The target is a flavodoxin domain-containing protein from Corynebacterium.

Target sequence: MTDIFYATLYGSTKQYADALAERLGVQAQEITKDSASLVDATSVDPIIVLSPIHGSFIRGAKFLNELGPEVVEKRKVCLAPVGIALDHVLEETDPAAVLLGDMADHVKRVYLPGRLNYSELAPDHHDIMETRVEKMKAKDERSENEEMMVETYDTDVDRVDLSRLDPIAEWVEG

Starting minibinder: EDEDEDDEEILEILKKAWQVALQILMNDDADDEELYEAVLDILIILEDLIADHDEKYKKLFSAFF

Co-folded model of the target and the binder:
Amino acid sequence: MTDIFYATLYGSTKQYADALAERLGVQAQEITKDSASLVDATSVDPIIVLSPIHGSFIRGAKFLNELGPEVVEKRKVCLAPVGIALDHVLEETDPAAVLLGDMADHVKRVYLPGRLNYSELAPDHHDIMETRVEKMKAKDERSENEEMMVETYDTDVDRVDLSRLDPIAEWVEG
Amino acid sequence: EDEDEDDEEILEILKKAWQVALQILMNDDADDEELYEAVLDILIILEDLIADHDEKYKKLFSAFF
């Protein structure tokens, strides 16, 4: 049976996880401290982990490290980080590989576009983003990601696109 | 003063601090959400500073949520 695990902070990851679970006829499970012990280590069925990416940190990669290489190398594993950074940039740099270490060759990565609603940010997180964007504005040259961040500052941006789950669903079936 | 040499020393210090913060997030079983969030905030700040000194890292360190 395909297992779907997720972690979420503002809801876009849960949106992807629920949509994928519906497509595959299973239930999505929120990661808890006990989740790793519930994984069937004798199965070869897929595990899909969806989580936010914050900077270089991916909560789902922490979960896969808790499962360990014996489970990860045996089961068919996909990690889907969800974030506001442009997904083609993330695919090029592949930040999950550093966190997964030796397991990286056994884990498929699919980087998904998320949502950032400035109107819903906690005040301290809004202040952090304000400081970061002001610094970006002061630069003579900005990266593609930085240009997007400047253009979208202080607006509600929803880049969730459920069709981006297609490669994961196809990979489960193939 | 060797500005390039000082930048390399600063960058190495920042990368070591970043690795420590990342190790805490990856390996800590802390149930304390306040500690977890504080370390995540520190990680983001360190990544911004590293990106200021190393163009390779600008693509890697993209956003806080």

All structures and binding outcomes here are computed, not measured.

## Mutant 1: positions 30, 48, 51

The binder edits are alanine 30 to phenylalanine, aspartate 48 to asparagine and alanine 51 to isoleucine. Both alanines sit in loops without steady contacts; Asp48, in helix 2, salt-bridges target Arg132. Predicted association improves, making this the current lead. Asn48 hydrogen-bonds to Arg132, Ile51 grazes it, and Phe30 brushes target Lys62. The salt bridge seems dispensable, though no single edit can be credited.

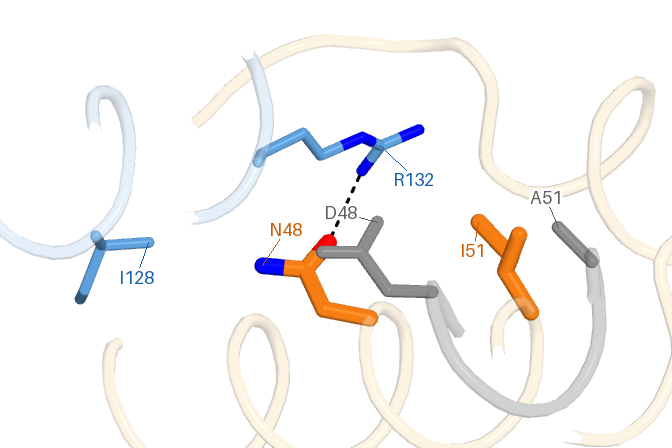
Aspartate 48 to asparagine and alanine 51 to isoleucine near target Ile128 and Arg132, with old side chains gray, new ones orange and target residues blue. Throughout, dashed lines are the polar contacts of just the one model drawn; the description keeps to bonds found in a majority of the models.

## Mutant 2: positions 40, 51, 63

Leucine 40 to aspartate accompanies isoleucine 51 to leucine and alanine 63 to leucine. Leu40, in helix 2, rests on target His54 and Phe57; loop residues Ile51 and Ala63 meet target Arg132 and Gly55, respectively. The predicted call is far worse, with no reliable docking. Burying a charge against aromatic rings is one plausible cause.

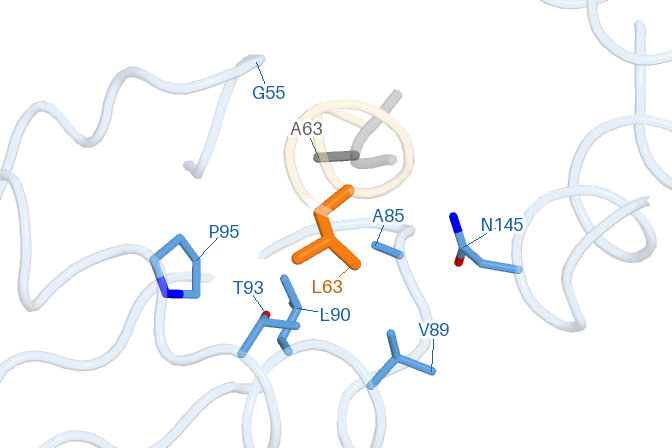
Alanine 63 to leucine, with target Gly55, Ala85 and Val89.

## Mutant 3: position 25

Leucine 25 to valine alters a helix 1 residue that leans on target Phe57 and hydrogen-bonds through its backbone to target Lys62. The variant performs worse than the current lead in prediction. Valine keeps both contacts, but others fade, including binder Ile45 on target Ile128. Leucine's shape may seat the helix better.

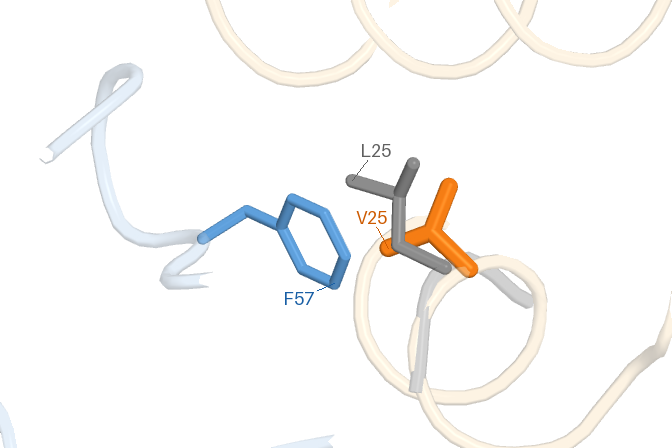
Leucine 25 to valine beside target Phe57.

## Mutant 4: positions 26, 40, 44, 61

The edits are methionine 26 to leucine, leucine 40 to methionine, isoleucine 44 to alanine and phenylalanine 61 to isoleucine. Met26, in helix 1, touches target Phe57, Lys62 and Leu99; Leu40 and Ile44, in helix 2, touch target His54; loop residue Phe61 touches target Ser56. One would expect weaker binding than the current lead's. The binder shifts: Leu26 keeps its partners, but Met40 and Ala44 leave His54 and Ile61 lacks steady contact. Uncovering His54 may contribute.

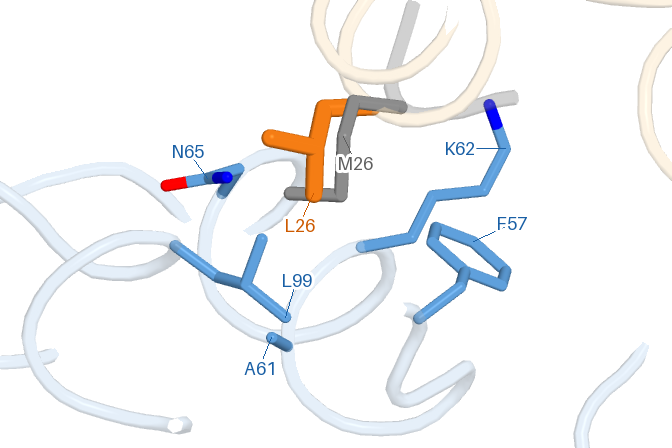
Methionine 26 to leucine among target Phe57, Ala61, Lys62 and Leu99.

## Mutant 5: positions 29, 47, 62

Aspartate 29 to glutamate joins glutamate 47 to isoleucine and serine 62 to glycine. Loop residues Asp29 and Ser62 lie near target Glu66 and Val89, respectively; Glu47, in helix 2, hydrogen-bonds to the side chain and backbone of target Ser56. The predicted verdict is severe impairment, and no convincing complex forms. Isoleucine cannot supply those bonds, though the other edits may share the blame.

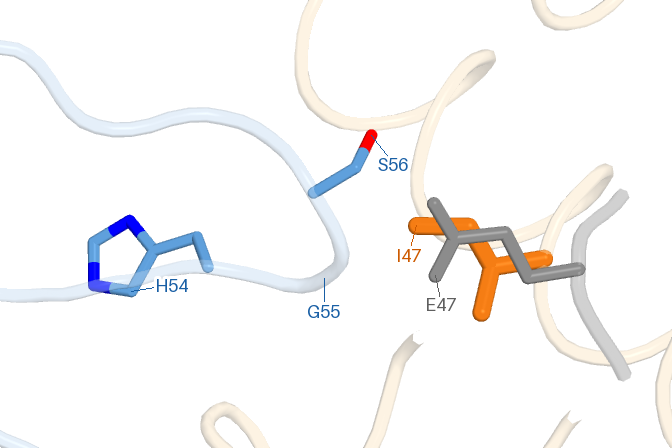
Glutamate 47 to isoleucine by target His54, Gly55 and Ser56.

## Mutant 6: position 64

Phenylalanine 64 to isoleucine changes a tail residue lying against target Ile84, Met129 and Met149. This variant may well bind as tightly as the current lead, which stays. Ile64 retains only Met129, suggesting that the ring adds little in this arrangement.

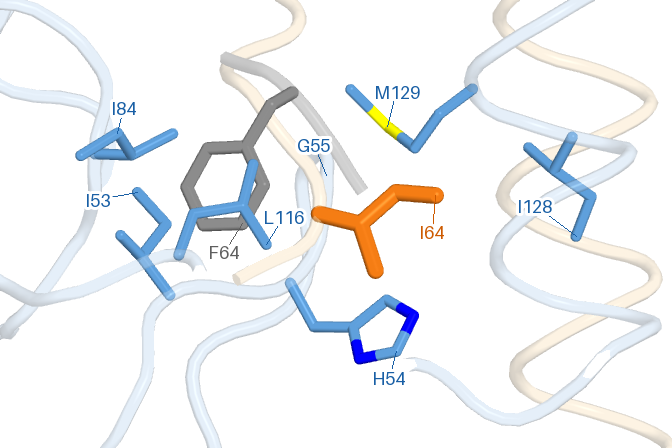
Phenylalanine 64 to isoleucine near target Ile84 and Met129.

## Mutant 7: positions 26, 45, 61

This mutant combines methionine 26 to arginine, isoleucine 45 to glutamate and phenylalanine 61 to tyrosine. Met26 covers target Phe57 and Leu99, Ile45 in helix 2 meets target Ile128, and Phe61 touches target Ser56. Modelled association deteriorates sharply, leaving no dependable placement. Charges on greasy contact surfaces are the likely problem.

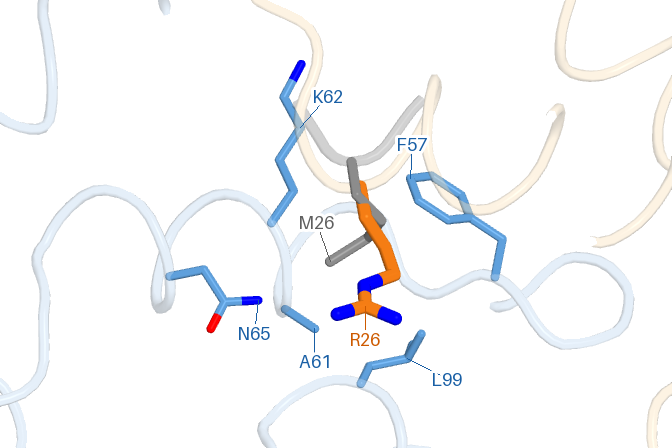
Methionine 26 to arginine near target Phe57, Lys62 and Leu99.

## Mutant 8: positions 22, 61, 64, 65

The edits are leucine 22 to phenylalanine, phenylalanine 61 to valine, phenylalanine 64 to isoleucine and phenylalanine 65 to proline. Leu22, in helix 1, contacts target Phe57 and Leu99, while the tail rings reach target Ser56, Ile84, His125 and Met129. The computed call is far worse, without a trustworthy binding mode. Ile64 was tolerated alone, so crowding at 22 or stripping several rings together is more suspect.

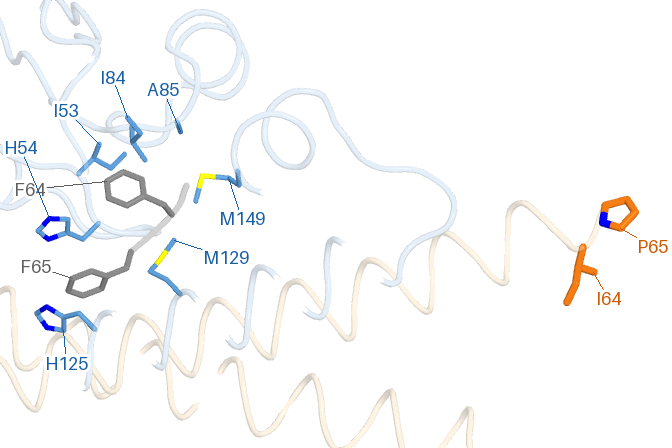
Phenylalanine 64 to isoleucine and phenylalanine 65 to proline, overlaid on the earlier pose near target Ile84, His125 and Met129.

## Mutant 9: position 25

Leucine 25 to tyrosine revisits the helix 1 contact with target Phe57. The variant is predicted to perform far worse than the current lead and finds no reliable pose. With valine also unfavorable, this spot appears to want leucine's particular size and shape.

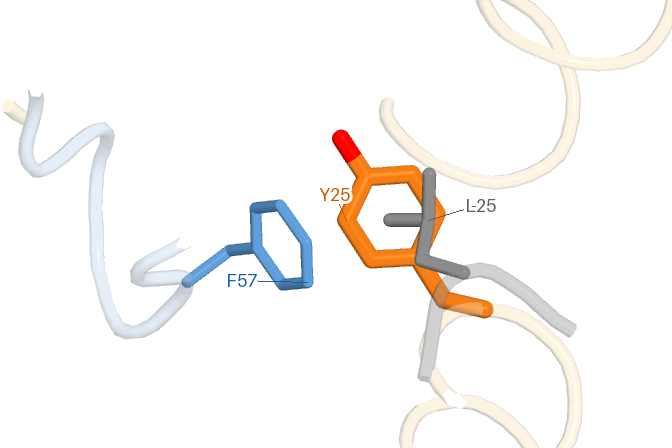
Leucine 25 to tyrosine beside target Phe57.

## Mutant 10: position 31

Aspartate 31 to glutamate lengthens a loop residue that skims target Lys33. One would expect binding about as tight as that of the current lead, which stays. Glu31 has no steady partner, so this contact is probably peripheral.

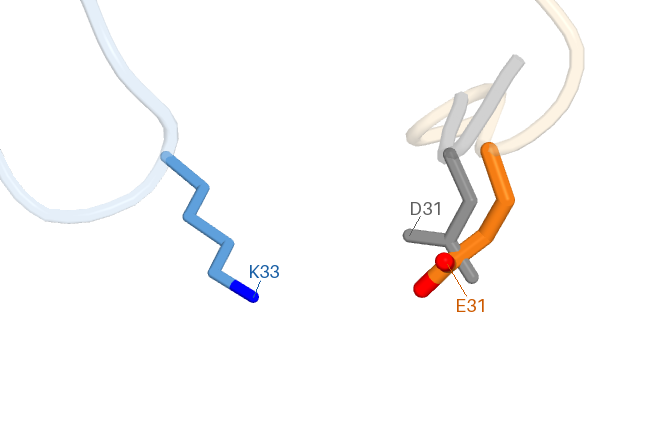
Aspartate 31 to glutamate near target Lys33.

## Mutant 11: position 47

Glutamate 47 to isoleucine now comes alone, replacing the helix 2 residue that touches target Gly55 and bonds to Ser56. The predicted verdict is impairment. Ile47 keeps Gly55, but the hydrogen bonds vanish and binder Ile44, Ile45 and Asn48 lose packing. The carboxylate probably anchors the helix. The milder loss than in mutant 5 suggests the other edits there also hurt.

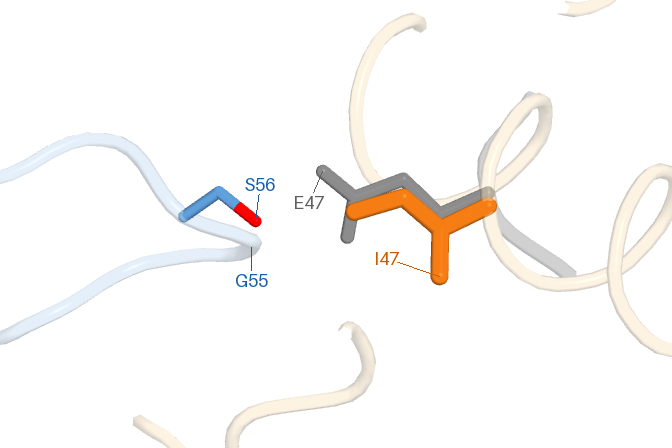
Glutamate 47 to isoleucine beside target Gly55 and Ser56.

## Mutant 12: position 44

Isoleucine 44 to leucine reshapes a helix 2 contact with target His54. Taken alone, it may well tighten binding, and it becomes the current lead. Leu44 spans target His54 and Ile128, while binder Asn48 gains a hydrogen bond to the Ile128 backbone. Branching farther from the backbone probably lets leucine bridge both surfaces.

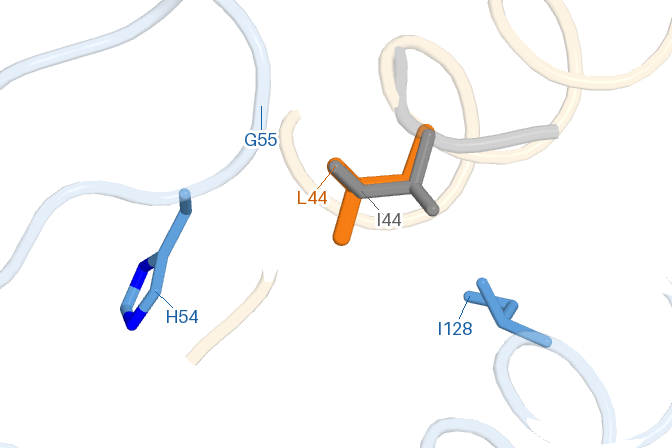
Isoleucine 44 to leucine between target His54 and Ile128.

## Mutant 13: positions 10, 27, 60, 65

The edits are isoleucine 10 to alanine and asparagine 27 to lysine in helix 1, plus leucine 60 to phenylalanine and phenylalanine 65 to proline in the tail. Only Phe65 has steady contacts, with target His54, Ile84, His125 and Met129. Association seems to improve in the model, giving a new current lead. Ala10 stays clear, Lys27 grazes target Lys62, Phe60 meets target Gly55 and Ser56, and Pro65 settles on target Pro52 and Val82. Repacking of the tail may explain the gain, but no edit is isolated.

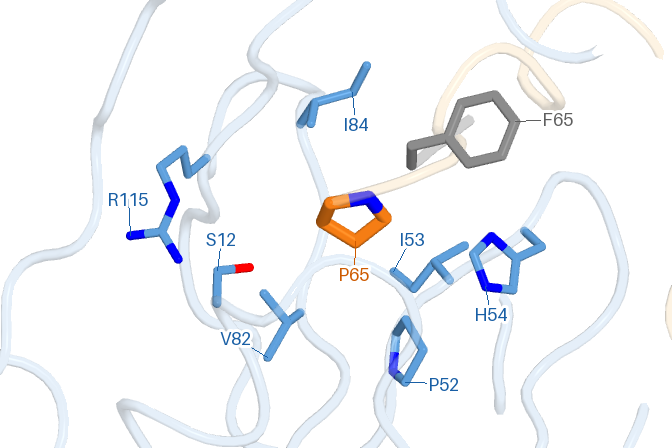
Phenylalanine 65 to proline near target Pro52, Val82 and Ile84.

## Mutant 14: position 41

Aspartate 41 to glutamate extends a helix 2 residue that hydrogen-bonds to target His125 near target Asp124. The predicted call is no difference, so the current lead stays. Glu41 adds packing on target His125 and Ile128, but keeps both the bond and the nearby like charge, perhaps leaving the balance unchanged.

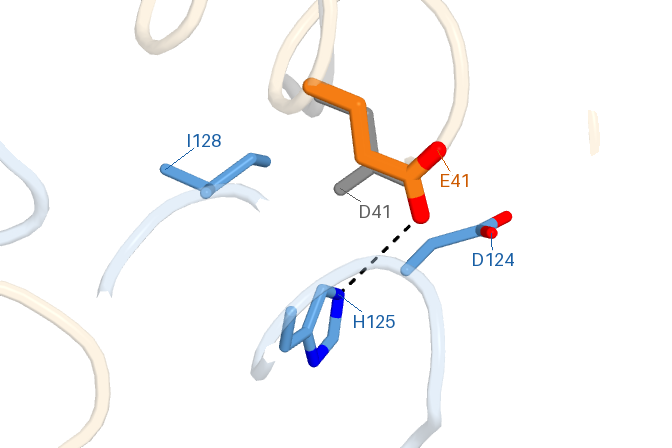
Aspartate 41 to glutamate by target Asp124, His125 and Ile128.

## Mutant 15: position 64

Phenylalanine 64 to methionine replaces a tail ring now nestled among target Leu9, Tyr10, Leu121, His125, Ile128 and Met129. The variant performs worse than the current lead in prediction. Met64 holds only Met129. Unlike in mutant 6, the ring has a pocket to fill, which probably explains why replacing it now matters.

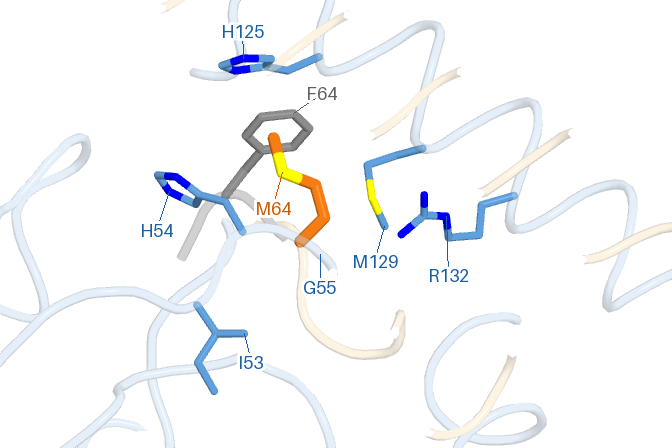
Phenylalanine 64 to methionine near target His125 and Met129, with the old binder overlaid on the new pose.

## Mutant 16: position 57

Tyrosine 57 to glycine removes a loop side chain with no steady target contact. One would expect tighter binding, and this becomes the current lead. Gly57 merely brushes target Ser143 and Glu146, but binder Phe61 gains target Leu90 and Thr93. Glycine's flexibility may help the tail settle.

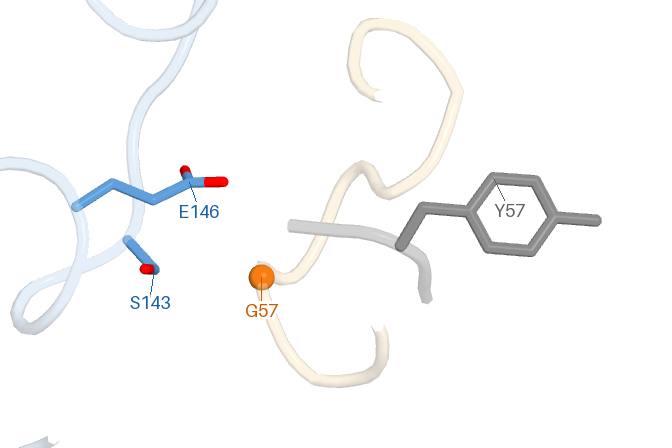
Tyrosine 57 to glycine near target Ser143 and Glu146, with the old binder overlaid on the new pose.

## Mutant 17: positions 24, 26, 61

Isoleucine 24 to glutamate comes with methionine 26 to serine and phenylalanine 61 to leucine. In helix 1, Ile24 skims target Lys62 and Met26 covers target Phe57 and Leu99; Phe61 lies on target Ala85, Leu90, Thr93 and Pro95. The predicted verdict is severe impairment, with no credible docking. Thinning two hydrophobic contacts together is a likely cause.

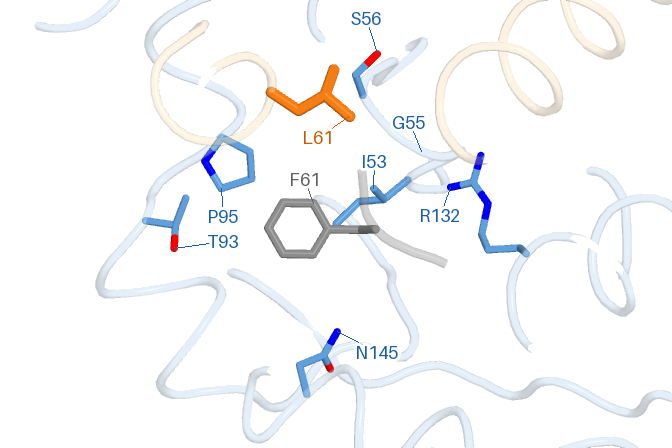
Phenylalanine 61 to leucine, overlaid on the earlier pose near target Thr93, Pro95 and Arg132.

## Mutant 18: positions 18, 63, 64, 65

The edits are tryptophan 18 to lysine, alanine 63 to tyrosine, phenylalanine 64 to isoleucine and proline 65 to isoleucine. Trp18, in helix 1, hydrogen-bonds to target Ser56; in the tail, Ala63 touches target His54, Phe64 fills its pocket, and Pro65 lies on target Pro52 and Val82 to Ile84. This variant may well bind far less tightly than the current lead. Lys18, Tyr63 and Ile64 make only glancing contacts, and Ile65 moves to target Leu116. Emptying the pocket probably contributes, as in mutant 15.

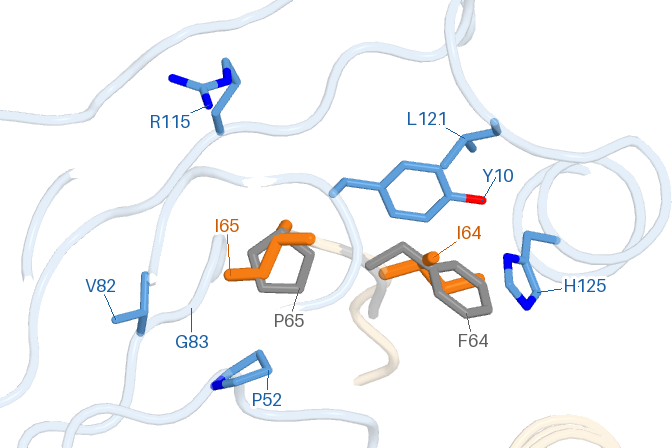
Phenylalanine 64 to isoleucine and proline 65 to isoleucine near target Tyr10, Pro52, Val82 and Leu121.

## The best design and what the target wants

Mutant 16 is the best overall, carrying the edits of mutants 1, 12 and 13 too, and is predicted to bind far better than the start.

Final sequence: EDEDEDDEEALEILKKAWQVALQILMKDDFDDEELYEAVLDILLILENLIIDHDEKGKKFFSAFP

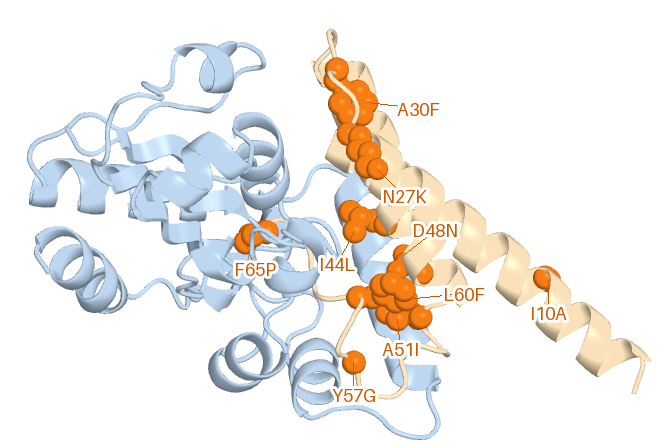
The final complex, with the target pale blue, the binder pale orange and side chains changed from the start as orange spheres.

The predictions favor hydrophobic cover over target Phe57 and Leu99 from binder Leu22, Leu25 and Met26, with the clearest evidence for leucine at 25. In helix 2, they favor leucine at 44 near target Ile128, nonpolar residues at 40 and 45, and glutamate at 47 to bond with target Ser56. Either acid serves at 31 and 41.

In the tail, they favor glycine at 57 and phenylalanine at 64, filling the pocket by target Tyr10 and Met129. Phe61 and Pro65 also pack well, though neither was tested alone. Avoid resizing Leu25, making position 47 nonpolar or removing the seated Phe64 ring. Charges on the hydrophobic contacts also look risky, although that evidence comes only from combined edits.